# Shaping a minibinder for a bacterial phospholipase/carboxylesterase/thioesterase

The surface this binder covers is made mostly of loops, edged by helices and strands, with nonpolar side chains lying among acidic ones. It belongs to a phospholipase/carboxylesterase/thioesterase domain-containing protein from Gammaproteobacteria.

Target sequence: MFDAVYVEPKKAANAVVIWLHGLGADGHDFEPVIPHLKLVDDLNVRFIFPHAPVQPVTCNNNIAMRSWYDILELSEIRKINEQDLIQTSKTINQLIEQQIHNGIPPKKVLLVGFSQGGAVALHTGLRFPSPLAGILALSTYMPREDSLKNEASDANKDIVIHMAHGDNDDMVTPRASKKTFNDLKTHQYNVSYNQYPMGHELCLKEIRDIGNWINELLS

Starting binder, 88 residues: MSEDVYDPGEPKGAGLTPIRIRVRMKKVKNEDDLRKFVNRIMRAIRRYLPDEADEIRARIFELYREGKDKLVEYLFEVAERAYEEAYK

In silico complex, binder last:
Amino acid sequence: MFDAVYVEPKKAANAVVIWLHGLGADGHDFEPVIPHLKLVDDLNVRFIFPHAPVQPVTCNNNIAMRSWYDILELSEIRKINEQDLIQTSKTINQLIEQQIHNGIPPKKVLLVGFSQGGAVALHTGLRFPSPLAGILALSTYMPREDSLKNEASDANKDIVIHMAHGDNDDMVTPRASKKTFNDLKTHQYNVSYNQYPMGHELCLKEIRDIGNWINELLS
Amino acid sequence: MSEDVYDPGEPKGAGLTPIRIRVRMKKVKNEDDLRKFVNRIMRAIRRYLPDEADEIRARIFELYREGKDKLVEYLFEVAERAYEEAYK
């Protein structure tokens, strides 16, 4: 088992959501959102919330905290440790592959990520060699865009991507997420961009939309 | 039933990172703004630094009145200690 919070459905799981937390949080962060998603009765979702490794974060005064990749310079387009991101994507690939090996079809595996976790979800899902259910990219940006043309998986060329973002987000600016949306459109991905009157957070309307997206993508 | 926004990361102290402190303290213009910010970060402080929590809260308001730069430096030190305790 991975270092993660696992929430099992009451009946045999027929789908998996892997939900990646933001910088400095942990796998417990989004567990309380589950009851508010209003999933349909015949959808038996296993939720998996991996814990990022505890490591020093350069832009956080080298304080050790849970982080998917190091942030080297804080700018609107962050300078990140790309090798950390690549290694994290390999770890998330292994988690996905474990679920597939255990009987979950890849088209029933959904990646969800918030902030730093959303960057990992995009990086991982667009490169994954089997067709996934989708990517929910929350309050986030796409890292390593310049490598996407060469690294993108044909298996996920038609993957559904839903982006969600707060109008007043002061941690990841709407300009940064709109750049990601436009880049994904330029790469011809099926992507939506959904805005909410909120900051770097999740409003109730967004949580309901996430639930609707989960129901649509995993049913 | 709550209509509130869900603020990810705050229970583990994600609201108490130097990045977030720098970003959010720019928006603090008065003590009412400060109180709102402090209320959000005190959950992590009480959880990981319970014996110091009341003193830290009082010190935050004291340092704000001396100057925002001094408060920010203090909050970086508090963040470091909170994260050290979180992983013991």

All structures and effects here come from computation, not experiment. Each mutant is made from, and compared with, the parent sequence, meaning the best design so far.

## Y6R+E80Q

Tyr6, in the binder's N-terminal loop, touches target Phe30 and Val33 and hydrogen-bonds to the backbones of Asp29 and Leu202. Binder Glu80, in helix 4, meets target Ile63. Does Y6R+E80Q improve complementarity at the interface?

No, predicted binding worsens greatly, and no reliable pose emerges. Arginine probably suits the tyrosine's nonpolar surroundings poorly, though neither replacement is isolated.

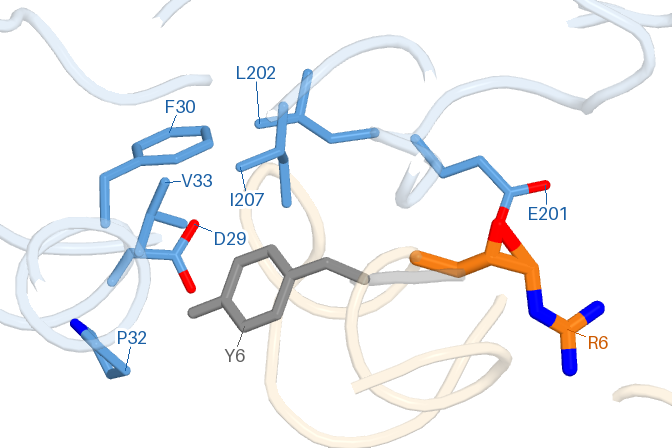
Y6R near target Asp29, Phe30 and Val33, with the old side chain gray, the new one orange and target residues blue. In every panel, a dashed line is a polar contact in that particular model; a bond that most other predictions lack is treated as absent in the text.

## D4N+P8V+R40W

In the binder loop, Asp4 grazes target Leu204, while Pro8 nestles against target Phe30, Phe114 and Glu201. Binder Arg40, in helix 2, brushes that glutamate. Does D4N+P8V+R40W leave affinity intact?

No, predicted affinity drops sharply, leaving the binder's placement uncertain. Losing proline's rigid ring may loosen the loop.

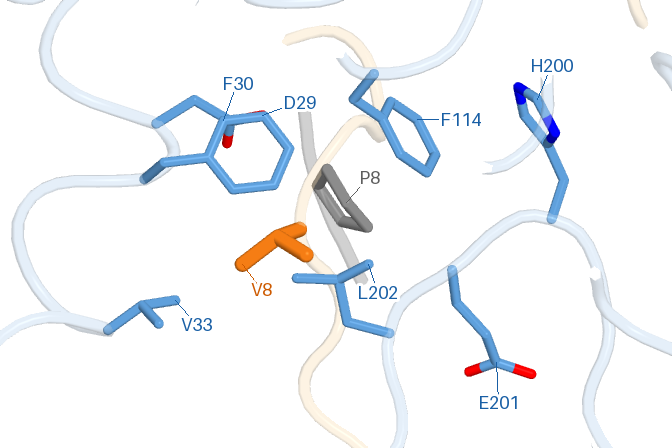
P8V beside target Phe30, Phe114 and Glu201.

## Y6S+E80A

Binder Tyr6 lies against target Phe30 and Val33, and binder Glu80 against target Ile63. At a best estimate, does Y6S+E80A strengthen, weaken or preserve binding?

It weakens it greatly, by this estimate, with no dependable pose. Both side chains shrink, plausibly leaving nonpolar target surface uncovered.

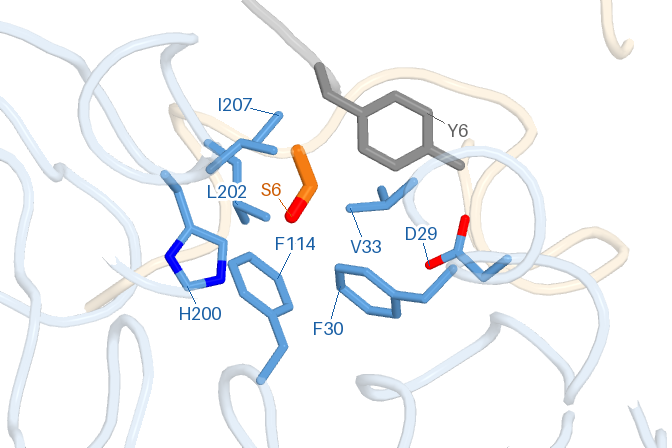
Y6S laid onto the parent's pose, near target Phe30 and Val33.

## K12N+R24N

The binder's loop residue Lys12 touches target Ala25 and forms a salt bridge with Asp26. Binder Arg24, in helix 1, pairs with target Asp170. Say we engineer in K12N+R24N: gain, loss or no real change?

A large predicted loss. No trustworthy complex emerges to show whether the missing charges or the asparagines themselves are responsible.

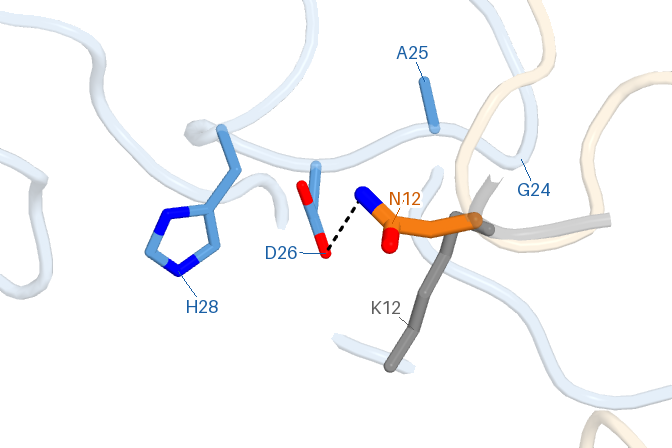
K12N beside target Ala25 and Asp26.

## R20M+R24I+E80P

Binder Arg20, in helix 1, rests on target Met171, while binder Arg24 and Glu80 meet target Asp170 and Ile63. Does R20M+R24I+E80P improve the fit?

No, modelled binding is far worse and the pose unresolved. Proline may disrupt helix 4, although its effect is not separated from the others.

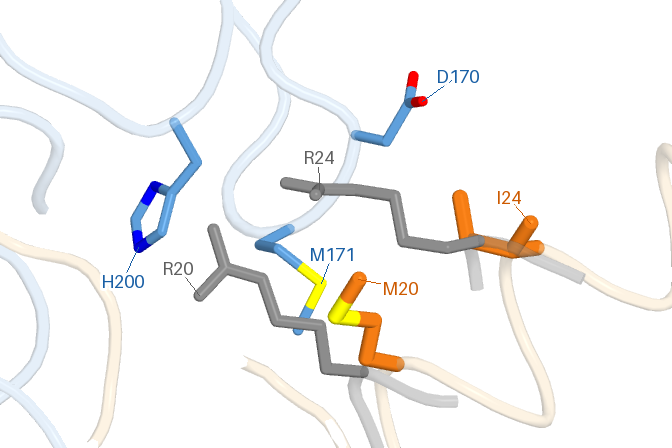
R24I and R20M near target Asp170 and Met171.

## S2I+G9I+V23K

In the binder loop, Ser2 has no lasting contact, and the Gly9 backbone hydrogen-bonds to target Asp29. Binder Val23, in helix 1, touches target Asp170 and Met171. Does affinity survive S2I+G9I+V23K?

No, computed affinity falls steeply, without a credible pose. Isoleucine may prevent a backbone shape that glycine allows, or lysine may fit poorly against the methionine.

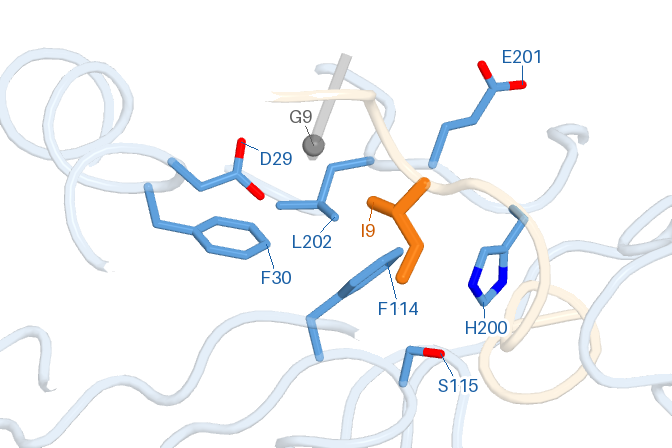
G9I laid onto the parent's pose, near target Asp29 and Phe30.

## E80K+Y83F

On binder helix 4, Glu80 and Tyr83 both touch target Ile63. The tyrosine also meets target Met65 and hydrogen-bonds to the Gly24 backbone. Would you expect E80K+Y83F to strengthen, weaken or preserve binding?

It strengthens it, by this estimate, and the mutant becomes the parent sequence. Lys80 and Phe83 keep the packing without that hydrogen bond, while binder Met1 and Pro8 gain contacts with target His36 and Leu202, respectively. The hydroxyl seems dispensable, and lysine may suit an acidic target, but the credit cannot be divided.

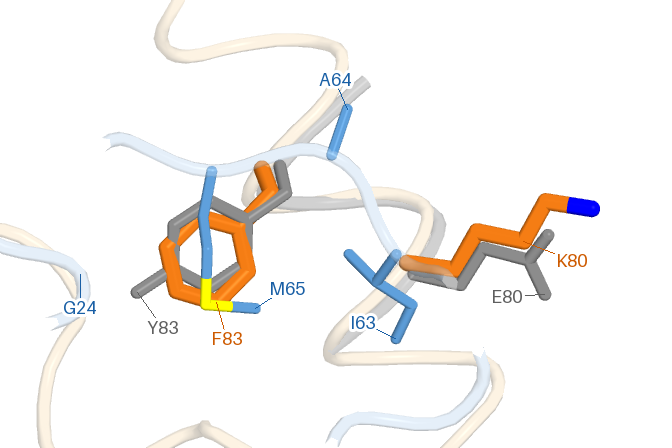
Y83F and E80K near target Gly24, Ile63 and Met65.

## G9R+Y87T

Binder Gly9 bonds to target Asp29. Binder Tyr87, in helix 4, covers target Val54, Met65 and Arg66, hydrogen-bonding to the arginine's backbone. Suppose we introduce G9R+Y87T: gain, loss or no real change?

A heavy computed loss, with no settled pose. Arginine may crowd the loop, and threonine may reach less of the target.

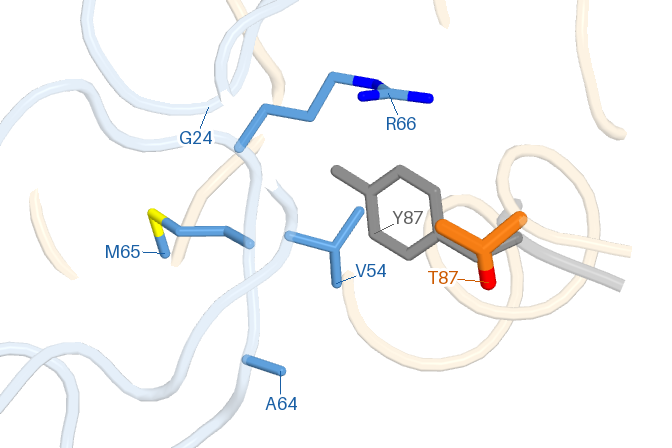
Y87T beside target Val54, Met65 and Arg66.

## E3Q+D7G+R20L

In the binder loop, Glu3 skims target Leu204, and Asp7 sits near the like charge of target Glu201. Binder Arg20 contacts target Met171. Does E3Q+D7G+R20L improve complementarity?

No, predicted binding worsens markedly. Gln3 and Gly7 make no persistent contact, and Leu20 hardly reaches the methionine, which binder Ile19 now touches. Binder Tyr6 loses target Asp29, Phe30 and Val33, so added loop flexibility may outweigh any relief from repulsion.

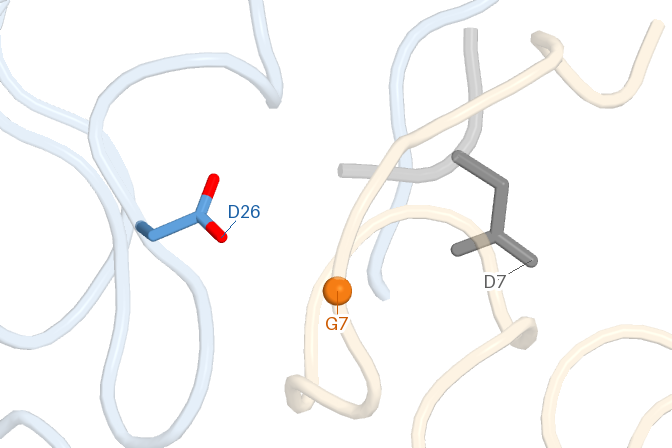
D7G with target Asp26, the old binder laid onto the new pose.

## K12S+R24V

Binder Lys12 and Arg24 form salt bridges with target Asp26 and Asp170, and the arginine also touches target Met171. Does K12S+R24V leave affinity intact?

No, predicted affinity actually increases, and both replacements carry forward. Ser12 touches target Ala25 and hydrogen-bonds to Asp29, while Val24 has no stable partner. Binder Ala14 gains target Gly24 and Ala25, and binder Ile19 gains target Met171. However, binder Tyr6, Pro8 and Gly9 lose target Phe30, Glu201 and Asp29, respectively.

K12N+R24N removes the same charges and fares badly, so the incoming residues apparently matter. Perhaps the smaller serine lets the loop settle closer.

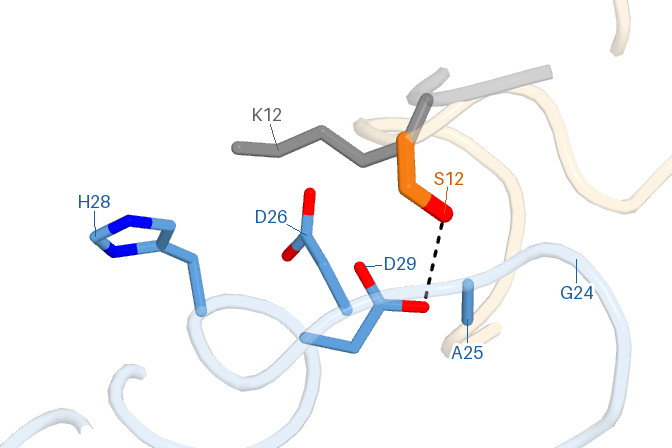
K12S near target Ala25, Asp26 and Asp29.

## P8I+T17G

In the binder loop, Pro8 fits against target Phe30, Phe114 and Leu202, and Thr17 against target Met65. Is P8I+T17G likely to strengthen, weaken or preserve binding?

It weakens it severely, by this estimate, and no convincing pose remains. Both replacements could free a backbone that needs to hold its shape.

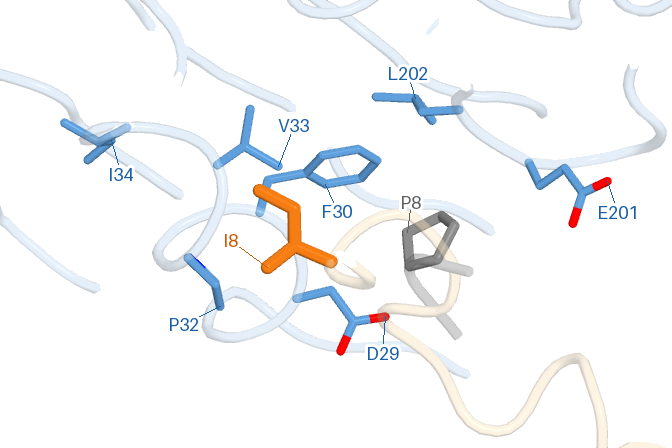
P8I laid onto the parent's pose, near target Phe30 and Leu202.

## P11A+T17A+Y87N

The binder's loop residues Pro11 and Thr17 graze target Asp29 and rest on target Met65, respectively. Binder Tyr87 spans target Val54, Met65 and Arg66. Say we build P11A+T17A+Y87N: gain, loss or no real change?

A predicted gain, giving a new parent sequence. Ala11 makes no steady contact, Ala17 keeps the methionine, and Asn87 touches target Val54 and hydrogen-bonds to the Ala64 backbone. Binder Pro8 regains target Glu201, and target Asp29 bonds to binder Gly9 instead of Ser12. Either the reseated loop or the asparagine's bond could be helping.

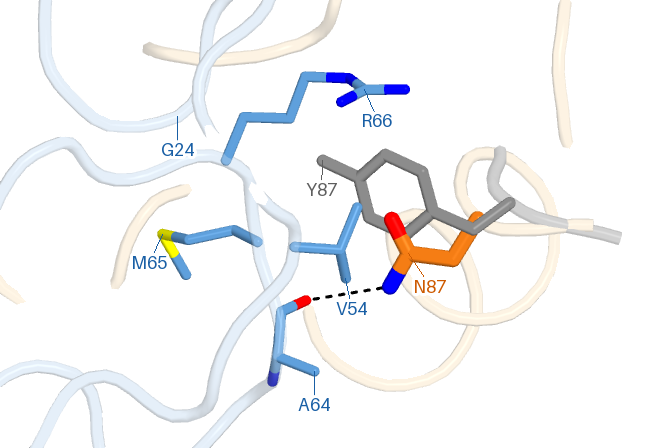
Y87N beside target Val54, Ala64 and Arg66.

## V5L+P18A+F76V

The binder's loop residue Val5 meets target Glu201 and Cys203. Binder Pro18, in helix 1, contacts target Asn60, Asn61 and Ile63, and Phe76, in helix 4, brushes the latter two. Does V5L+P18A+F76V improve the fit?

No, computed binding is much worse, with no reliable placement. Losing the proline may disturb the start of helix 1, though the cause is unresolved.

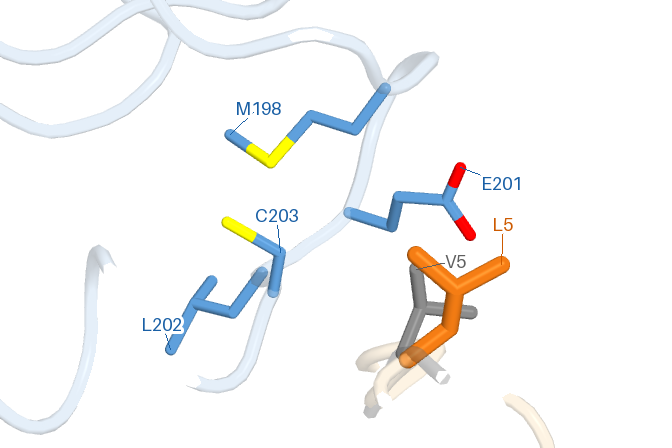
V5L near target Glu201 and Cys203.

## S12M+A17T+F83N

Binder Ser12 and Ala17 touch target Ala25 and Met65, while binder Phe83 covers target Gly24, Ile63 and Met65. Does S12M+A17T+F83N leave affinity intact?

No, predicted affinity plunges. Met12 only skims target Gly24 and Asp26, and Asn83 retains just target Ile63. Binder Pro8 and Ala14 lose target Leu202 and Ala25. Thr17 keeps its contact, as in earlier parents, so the lost ring or the bulk at position 12 is the likelier cause.

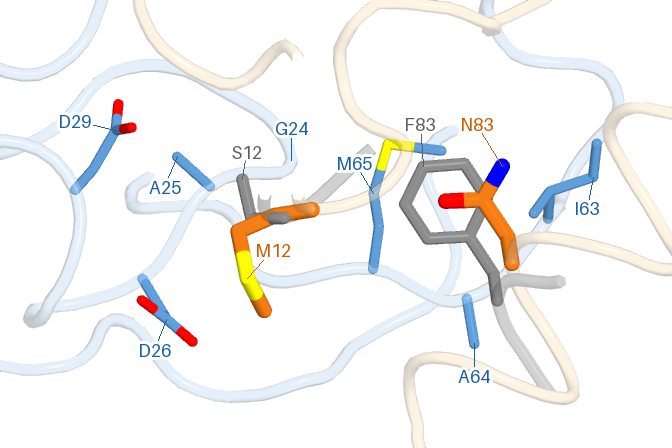
F83N and S12M near target Gly24, Ala25, Ile63 and Met65.

## V5F+P8E

Binder Val5 touches target Glu201 and Cys203, and binder Pro8 sits among target Phe30, Phe114, Glu201 and Leu202. What is your best estimate: does V5F+P8E strengthen, weaken or preserve binding?

It weakens it greatly, by this prediction. Phe5 shifts to target Leu204, and Glu8 merely grazes target Asp29. Binder Tyr6 now leans on that aspartate, while binder Ala17 loses target Met65. Glutamate probably suits this nonpolar, acid-edged site poorly.

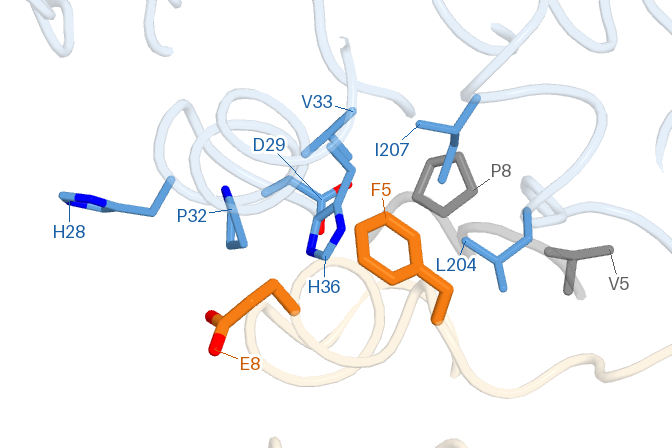
P8E and V5F near target Asp29 and Leu204, the old binder laid onto the new pose.

## Y6M+K80F+N87H

Binder Tyr6 engages target Asp29, Val33 and Leu202. Binder Lys80 touches target Ile63, and binder Asn87 meets target Val54 and Ala64. Suppose we make Y6M+K80F+N87H: gain, loss or no real change?

A large modelled loss, with an uncertain pose. Lost side-chain hydrogen bonds at positions 6 and 87 may contribute.

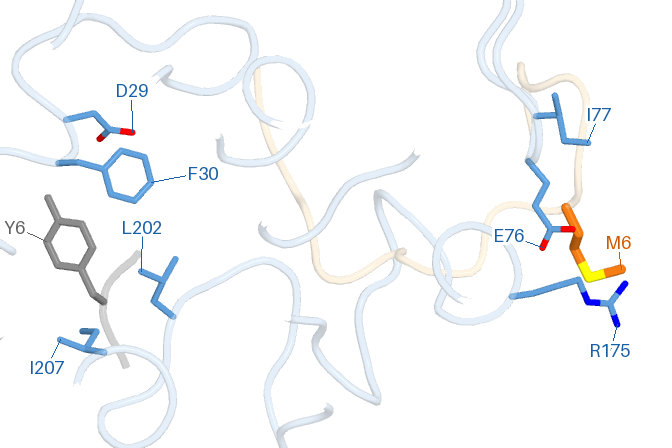
Y6M laid onto the parent's pose, near target Asp29, Phe30 and Leu202.

## Y6M+R20V+R22S

Binder Tyr6 hydrogen-bonds to the target's Asp29 backbone, and binder Arg20 rests on target Met171. Binder Arg22, in helix 1, bonds to target Asn61 and the Cys59 backbone. Does Y6M+R20V+R22S improve complementarity?

No, predicted binding worsens sharply. Met6 touches target Phe30, Val33 and Leu202 and keeps the backbone bond to Leu202, but not the bond to Asp29. Val20 retains its contact, whereas Ser22 has none. Binder Pro8 and Pro18 lose target Leu202 and Asn61, and binder Arg40 loses a salt bridge to target Glu201. Nonpolar packing seemingly cannot make up for these polar links.

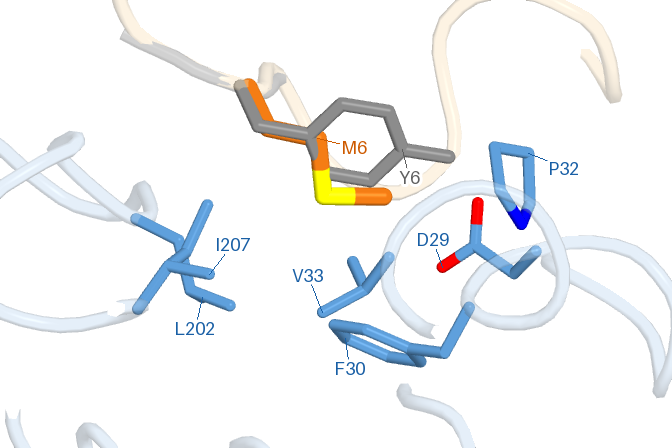
Y6M beside target Phe30, Val33 and Leu202.

## What this target wants from a binder

The best design combines P11A+K12S+T17A+R24V+E80K+Y83F+Y87N. Its predicted binding is far better than the starting binder's, and its interface is modelled with confidence.

Final sequence: MSEDVYDPGEASGAGLAPIRIRVVMKKVKNEDDLRKFVNRIMRAIRRYLPDEADEIRARIFELYREGKDKLVEYLFEVAKRAFEEANK

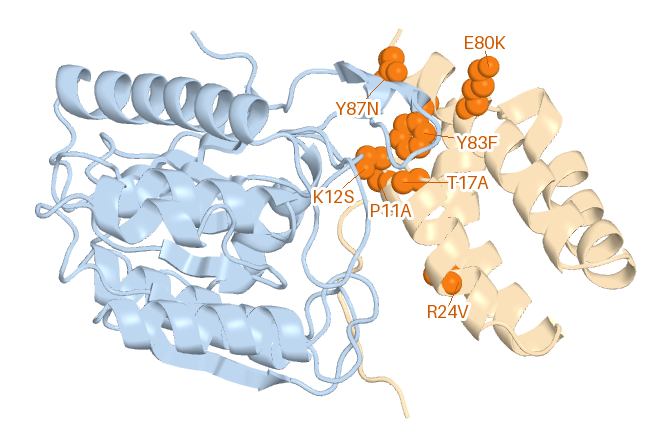
The final complex, with the target pale blue, the binder pale orange and side chains that differ from the start as orange spheres.

The predictions favor a binder loop with compact Val5, a tyrosine at 6 for both packing and hydrogen bonding, Pro8 against the target's phenylalanines, Gly9, and small residues at 12, 14 and 17. In helix 1, they favor keeping Pro18, Ile19 and Arg22 against the target's Cys59–Asn61 loop, and Arg20, Val23 and Lys27 against target Asp170 and Met171. In helix 4, they favor lysine at 80, an aromatic ring at 83 over target Ile63 and Met65, and a side chain at 87 that can bond to the target backbone.

Salt bridges from binder positions 12 and 24 appear optional, depending on what replaces them. The predictions disfavor mutants that replace Tyr6, Pro8, Gly9 or Arg20, loosen the loop, or put proline in helix 4. Since every mutant combines replacements, each of these preferences remains an inference.